The target, a signal transduction protein from Nitrospirales, had the sequence: MVRVEQLMTRELACVEFTQAVSVAANMMRIRKIGSLLVKRGDELVGIVTESDIVRKVVAFHFPSEFIQVGDIMSSPIVSIDESDSIFEAAGIMQAAHTRHLVVGNESHVFGMLSVRDLLSPVAKDEL

The starting design, a 63-residue minibinder, had the sequence: MKLTERERVILMRVLVKMIIEEPGPGDLEEALRDLRELRSKSENPEIREEIDGMIEEVERAMQ

The site was largely helical. The binder's first helix lay along a nonpolar surface formed by target Ile86, Phe87, Met93, Val115, Leu118, Leu119 and Val122. The following loop reached target Glu50, Arg55 and Arg99, and the second helix ran from target Arg116 toward Asp125. All structures and changes in binding described here came from computation, not measurement. Each variant was built on and compared with the current lead, initially the starting design.

Leu15→Tyr + Ile19→Trp + Pro23→Glu replaced two first-helix residues resting on target Val115 and Leu119, and a loop proline whose backbone hydrogen-bonded to target Arg55. The variant was predicted to bind far worse. No reliable bound arrangement emerged; the aromatic rings may have been too bulky, although the loop change could also have contributed.

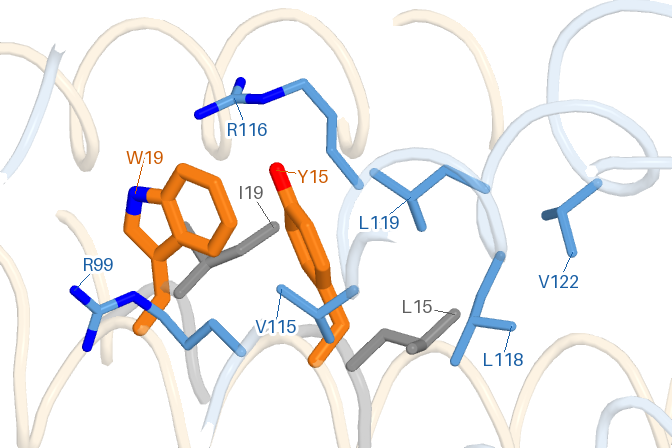
Leu15→Tyr + Ile19→Trp near target Val115, Leu118 and Leu119, with old side chains gray, new ones orange and target residues blue. Throughout, dashed lines are the polar contacts of just the one model drawn; only those that persist from model to model count as bonds in the text.

Glu7→Ile + Ile19→Met + Glu30→Arg altered, respectively, a contact with target Phe87, packing against Val115 and Leu119, and a second-helix salt bridge to Arg116. It was computed to be unfavorable. Ile7 and Met19 kept their partners, but Arg30 put a positive charge beside target Arg116, making repulsion a plausible cause.

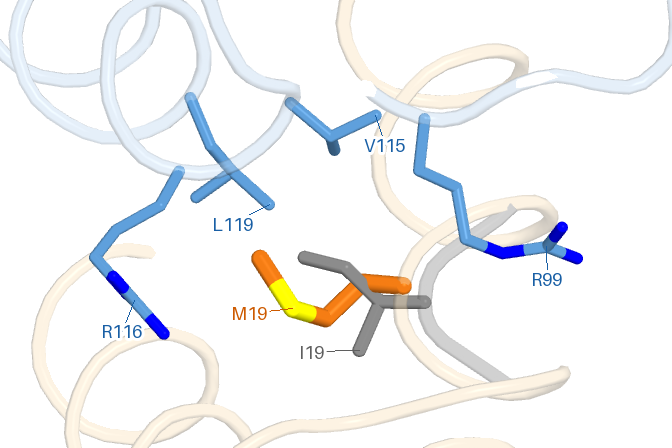
Ile19→Met beside target Val115, Arg116 and Leu119.

In Met18→Gln + Pro23→Asp, the loop proline was exchanged along with a first-helix methionine that touched target Met93, Gln94, Arg99 and Val115. A large predicted loss followed. The binder could not be placed with confidence, perhaps because a polar amide suited that pocket poorly or because the loop needed proline's rigidity.

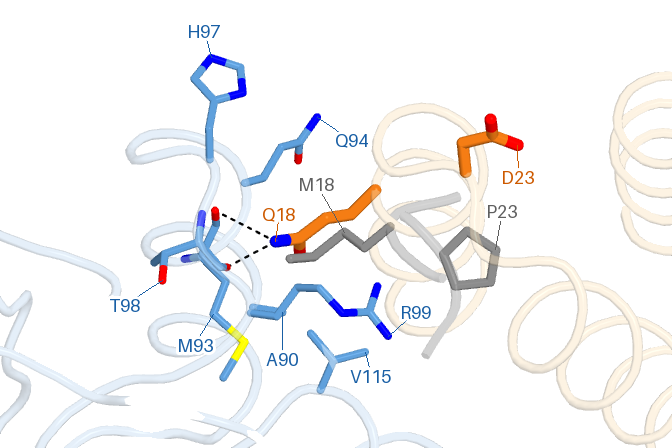
Met18→Gln + Pro23→Asp with target Met93, Gln94, Arg99 and Val115.

Met18→Leu changed the same methionine alone. It was predicted to stabilize the complex and became the current lead. Leu18 retained only target Met93 and Val115 as partners, suggesting that a compact, less flexible hydrophobic side chain was worth more here than methionine's reach.

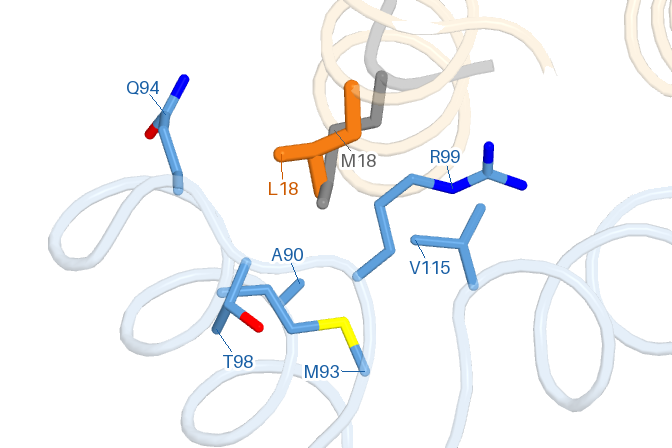
Met18→Leu beside target Met93 and Val115.

Arg8→Lys shortened a first-helix side chain that hydrogen-bonded to the backbone of target Val122 and Lys124 and paired with Asp125. The substitution was expected to reduce affinity. Lysine preserved the salt bridge but not the backbone bonds, so arginine's guanidinium group probably supplied more than charge.

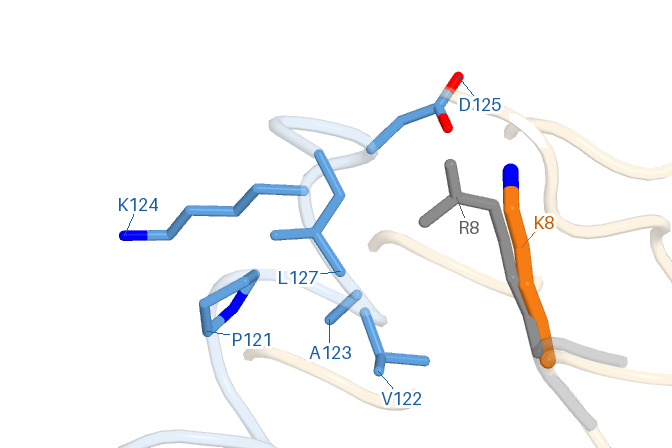
Arg8→Lys near target Val122, Lys124 and Asp125.

Glu22→Asp + Asp27→Trp + Leu38→Tyr involved a loop residue against target Arg55, a second-helix aspartate paired with target Arg99 and Arg116, and a leucine grazing target Ala123. The variant was predicted to bind worse. Asp22 formed salt bridges to target Arg55 and Arg99, and both aromatics found packing, but these gains may not have repaid the loss of Asp27's charge pairing.

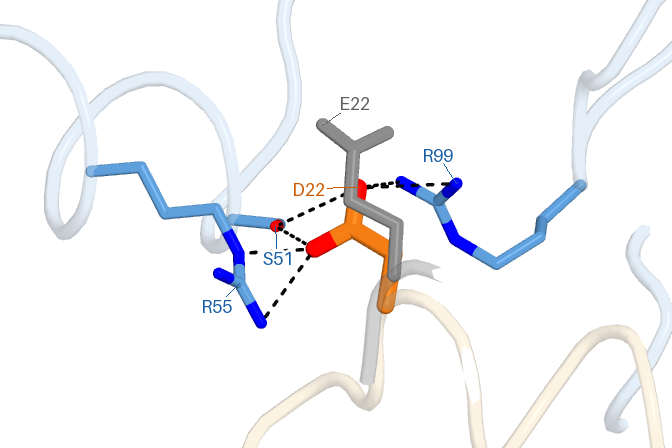
Glu22→Asp among target Ser51, Arg55 and Arg99.

Near the binder's N terminus, Lys2→Arg replaced a residue that only brushed target Asp125 and Leu127. Predicted binding was essentially unchanged, and the lead was retained. Arginine stayed just as marginal to the interface.

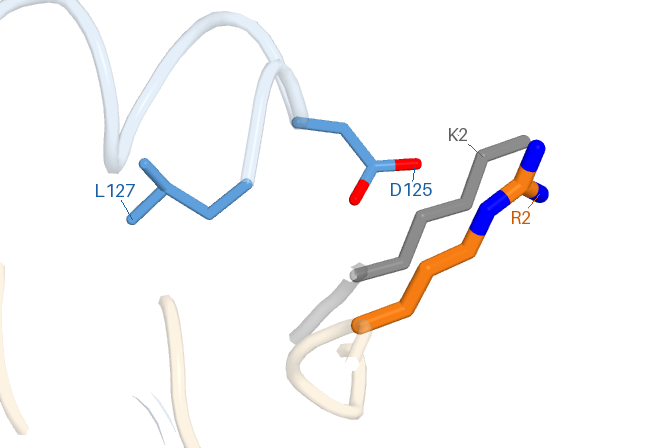
Lys2→Arg near target Asp125 and Leu127.

Glu21→Ser + Asp34→Met + Glu37→Trp changed a first-helix residue skimming target His97 and two second-helix acids lying against target Ser120, Ala123 and Lys124. It was computed to be strongly unfavorable. Ser21 had no lasting contact, and although Met34 and Trp37 met the target, binder Leu11 and Met12 lost target Ile86 and Ala123, respectively. Bulk on the second helix may have unsettled the first.

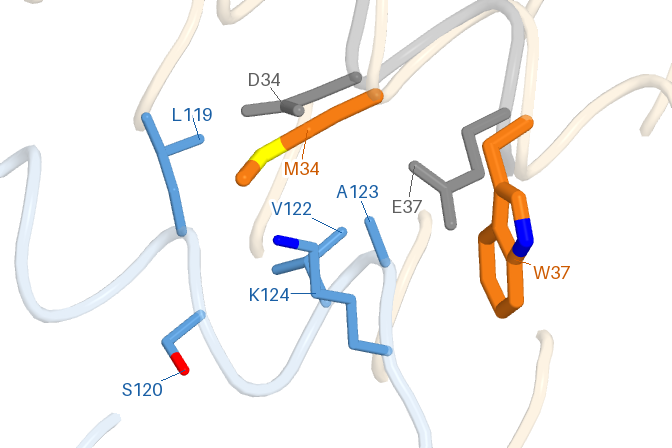
Asp34→Met + Glu37→Trp beside target Leu119, Ala123 and Lys124.

Glu22→Asn + Asp34→Tyr removed the acids facing target Arg55 and Ser120. The result was a predicted loss. Asn22 added hydrogen bonds to target Ser51 and Arg55, while Tyr34 traded target Ser120 for Leu119, which binder Glu30 no longer touched. The ring may have crowded its neighbor.

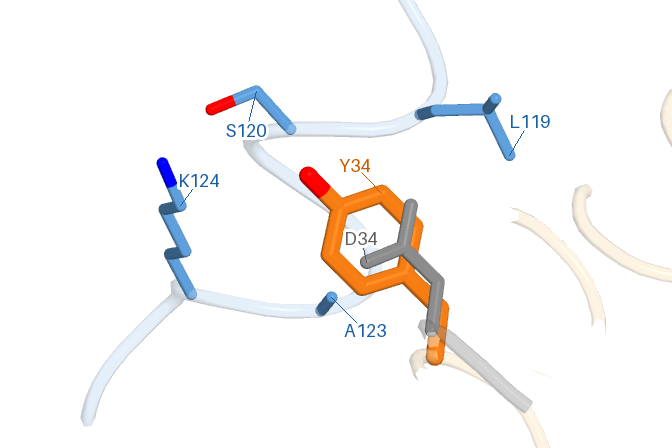
Asp34→Tyr near target Leu119, Ser120 and Ala123.

Met1→Ser + Asp34→Phe replaced the binder's first residue, which leaned on target Val2 and Leu127, and the aspartate against target Ser120 and Ala123. The pair was computed to be neutral and was not kept. Ser1 scarcely reached the target, whereas Phe34 spread across target Leu119, Ser120, Ala123 and Lys124; opposing effects may have cancelled.

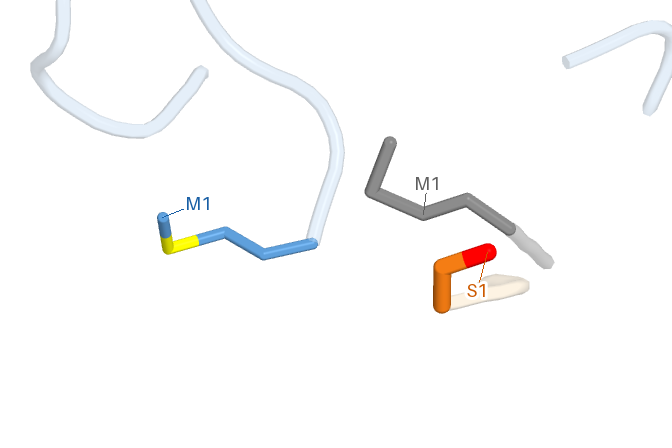
Binder Met1→Ser near the target's own Met1, with the old binder superimposed on the new pose.

Glu22→Ala truncated the loop side chain resting on target Arg55. Expected affinity hardly moved, and the lead stood. Ala22 kept the backbone hydrogen bond to target Arg99 and added one to Ser51, suggesting that the main chain mattered most here.

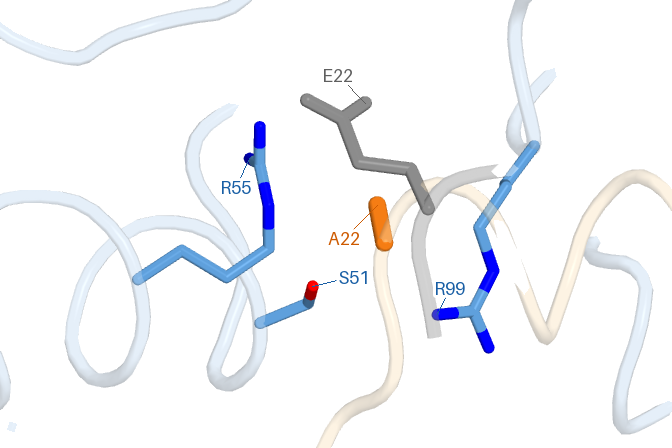
Glu22→Ala with target Ser51, Arg55 and Arg99.

Glu30→Gln + Glu37→Leu neutralized two second-helix acids, one bridged to target Arg116 and the other touching target Lys124. The variant was expected to enhance affinity and became the current lead. Gln30 lay against target Arg116 and Leu119, both it and binder Asp34 now hydrogen-bonded to target Ser120, and Leu37 maintained the Lys124 contact. The new bonds may have outweighed the salt bridge, although neither substitution was tested alone.

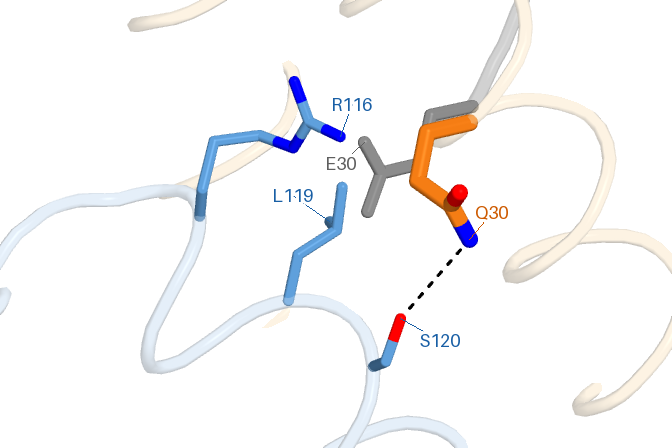
Glu30→Gln beside target Arg116, Leu119 and Ser120.

Met1→His + Ile10→Asn + Leu37→Ile altered the terminal contact with target Val2 and Leu127, a first-helix residue grazing target Phe87, and the leucine on target Lys124. It gave a predicted gain, and all three substitutions were carried forward. His1 and Asn10 made little or no contact, Ile37 stayed on Lys124, and binder Leu3 and Lys41 picked up target Leu127 and Lys124, respectively. These small shifts did not single out a cause.

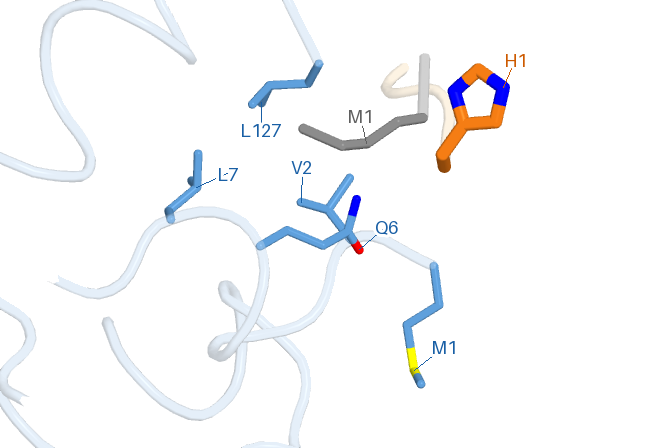
Binder Met1→His near target Met1, Val2 and Leu127.

Asp34→Phe, now alone, replaced an aspartate that touched target Leu119 and Ala123 and hydrogen-bonded to Ser120. It was predicted to destabilize the complex severely. The ring found the same partners as before, but the hydrogen bond vanished, binder Asp27 and Gln30 lost packing against target Arg116, and binder Arg33 approached the like-charged target Lys124. Given the earlier neutral result alongside Met1→Ser, Asp34 may have become more important once it bonded to Ser120.

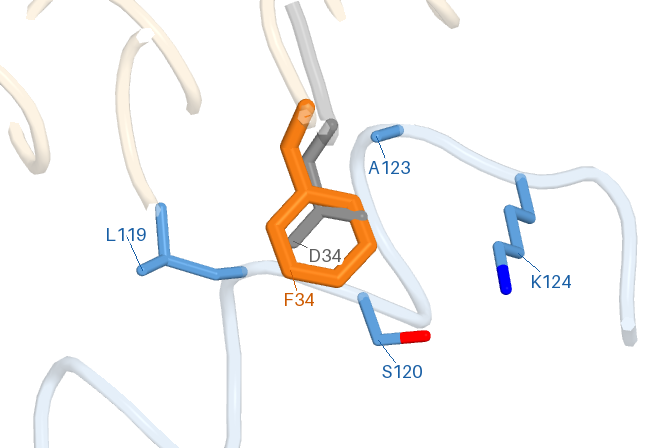
Asp34→Phe with target Leu119, Ser120, Ala123 and Lys124.

Arg8→Tyr + Gly24→Leu + Leu38→Phe changed the arginine holding target Val122 and Asp125, a loop glycine near target Ser51 and Arg99, and a leucine on target Ala123. The variant was predicted to bind much worse. Leu24 settled against the glycine's neighbors, both rings turned to target Leu127, and binder Leu11 and Met12 lost target Val122. Removing the arginine's polar anchor probably contributed.

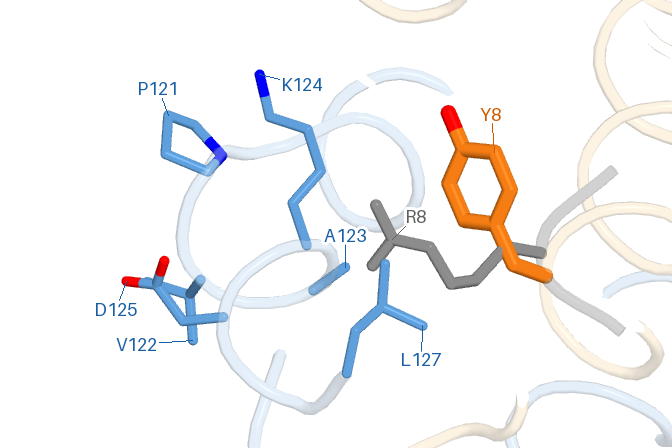
Arg8→Tyr near target Val122, Asp125 and Leu127.

Lys2→Asn + Leu11→Met combined a peripheral position near target Val2 with a first-helix leucine seated among target Ile86, Phe87 and Val122. It was expected to reduce affinity. Asn2 bonded to the backbone of target Leu127 and Met11 additionally reached target Ala90, so the contacts did not explain the result.

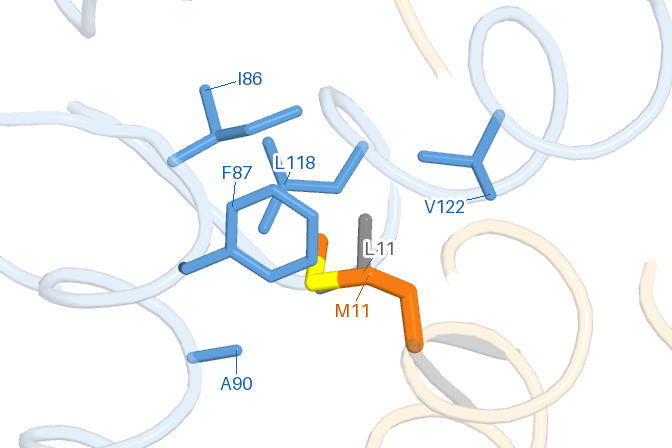
Leu11→Met among target Ile86, Phe87, Ala90 and Val122.

Pro25→Leu exchanged a loop residue lying against target Glu50. No appreciable change was predicted, and the proline was kept. Leu25 left Glu50 and merely grazed target Arg116, implying that the original contact contributed little.

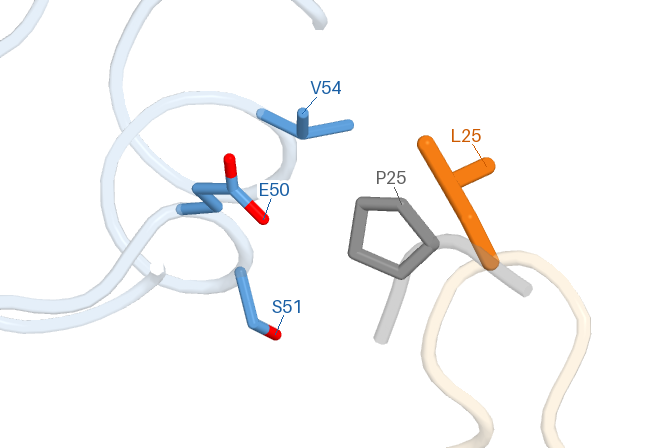
Pro25→Leu with target Glu50, Ser51 and Val54.

His1→Ile + Leu11→Asp replaced a terminal residue just within reach of target Leu127 and the leucine against target Ile86, Phe87 and Val122. It was computed to be highly unfavorable. No dependable model of the complex resulted, most likely because burying a carboxylate among nonpolar residues is costly.

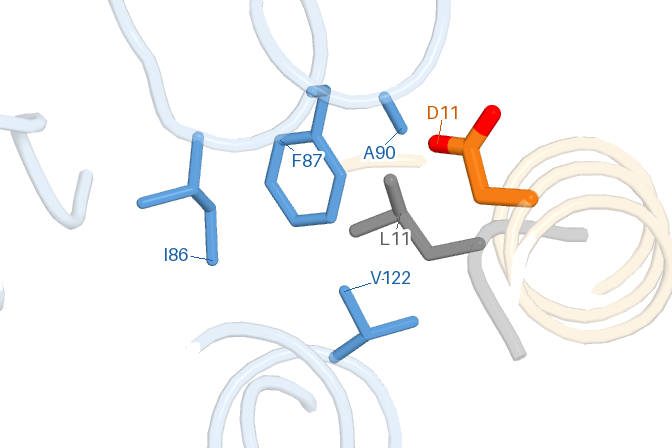
Leu11→Asp beside target Ile86, Phe87 and Val122.

Glu22→Gln removed a charge that sat against target Arg55 but also near the negative target Asp52. Predicted binding stayed about level, and the substitution was not adopted. Gln22 retained only the backbone bond to target Arg99, again suggesting a dispensable side chain.

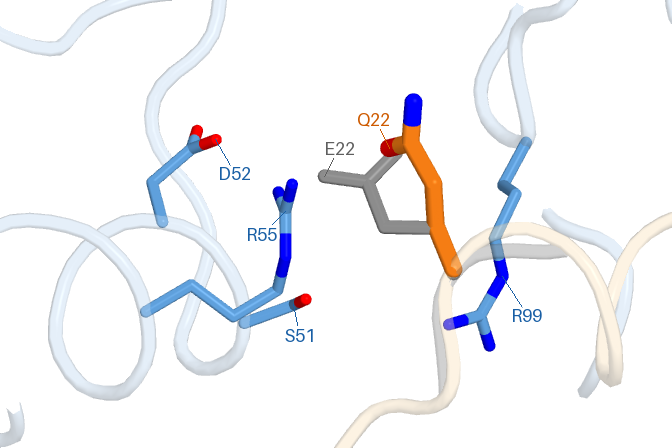
Glu22→Gln near target Asp52, Arg55 and Arg99.

The best design overall carried Met1→His + Ile10→Asn + Met18→Leu + Glu30→Gln + Glu37→Ile. It was predicted to bind far better than the starting design, through a confidently modelled interface.

Its sequence was: HKLTERERVNLMRVLVKLIIEEPGPGDLEQALRDLRILRSKSENPEIREEIDGMIEEVERAMQ

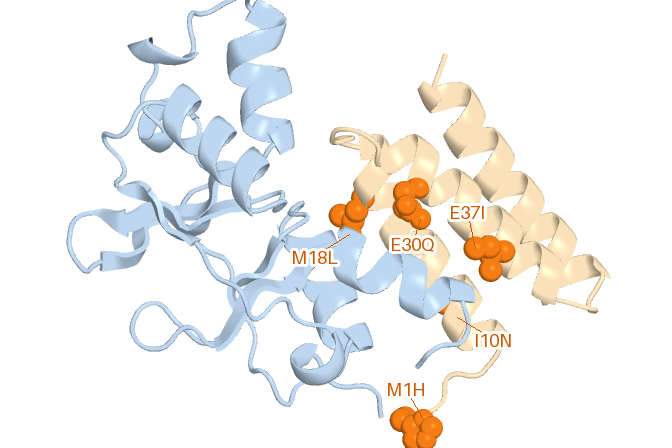
The whole final complex, with the target pale blue, the binder pale orange and side chains that differ from the start as orange spheres.

Taken together, the predictions favored a first helix presenting aliphatic side chains of moderate size: binder Leu11 against target Ile86, Phe87 and Val122, binder Leu15 and Ile19 against target Val115 and Leu119, and binder Leu18 against target Met93 and Val115. Leu18 was the only predicted gain traced to a single substitution. Variants placing aromatic, polar or charged residues at these positions fared badly, though always alongside other changes. At binder position 8, arginine was preferred to lysine, apparently because it engaged both target Asp125 and the nearby backbone.

On the second helix, the predictions favored a more polar face, with binder Asp27 paired to target Arg99 and Arg116, and binder Gln30 and Asp34 hydrogen-bonded to target Ser120, followed by an aliphatic residue at position 37 against target Lys124. They argued against bulk at position 34 once those bonds were present and, less directly, against a positive charge at 30 or large aromatics at 27, 37 and 38. Binder positions 2, 22 and 25 tolerated the single substitutions tried, whereas both variants lacking Pro23 were predicted to bind far worse, making that proline prudent to retain.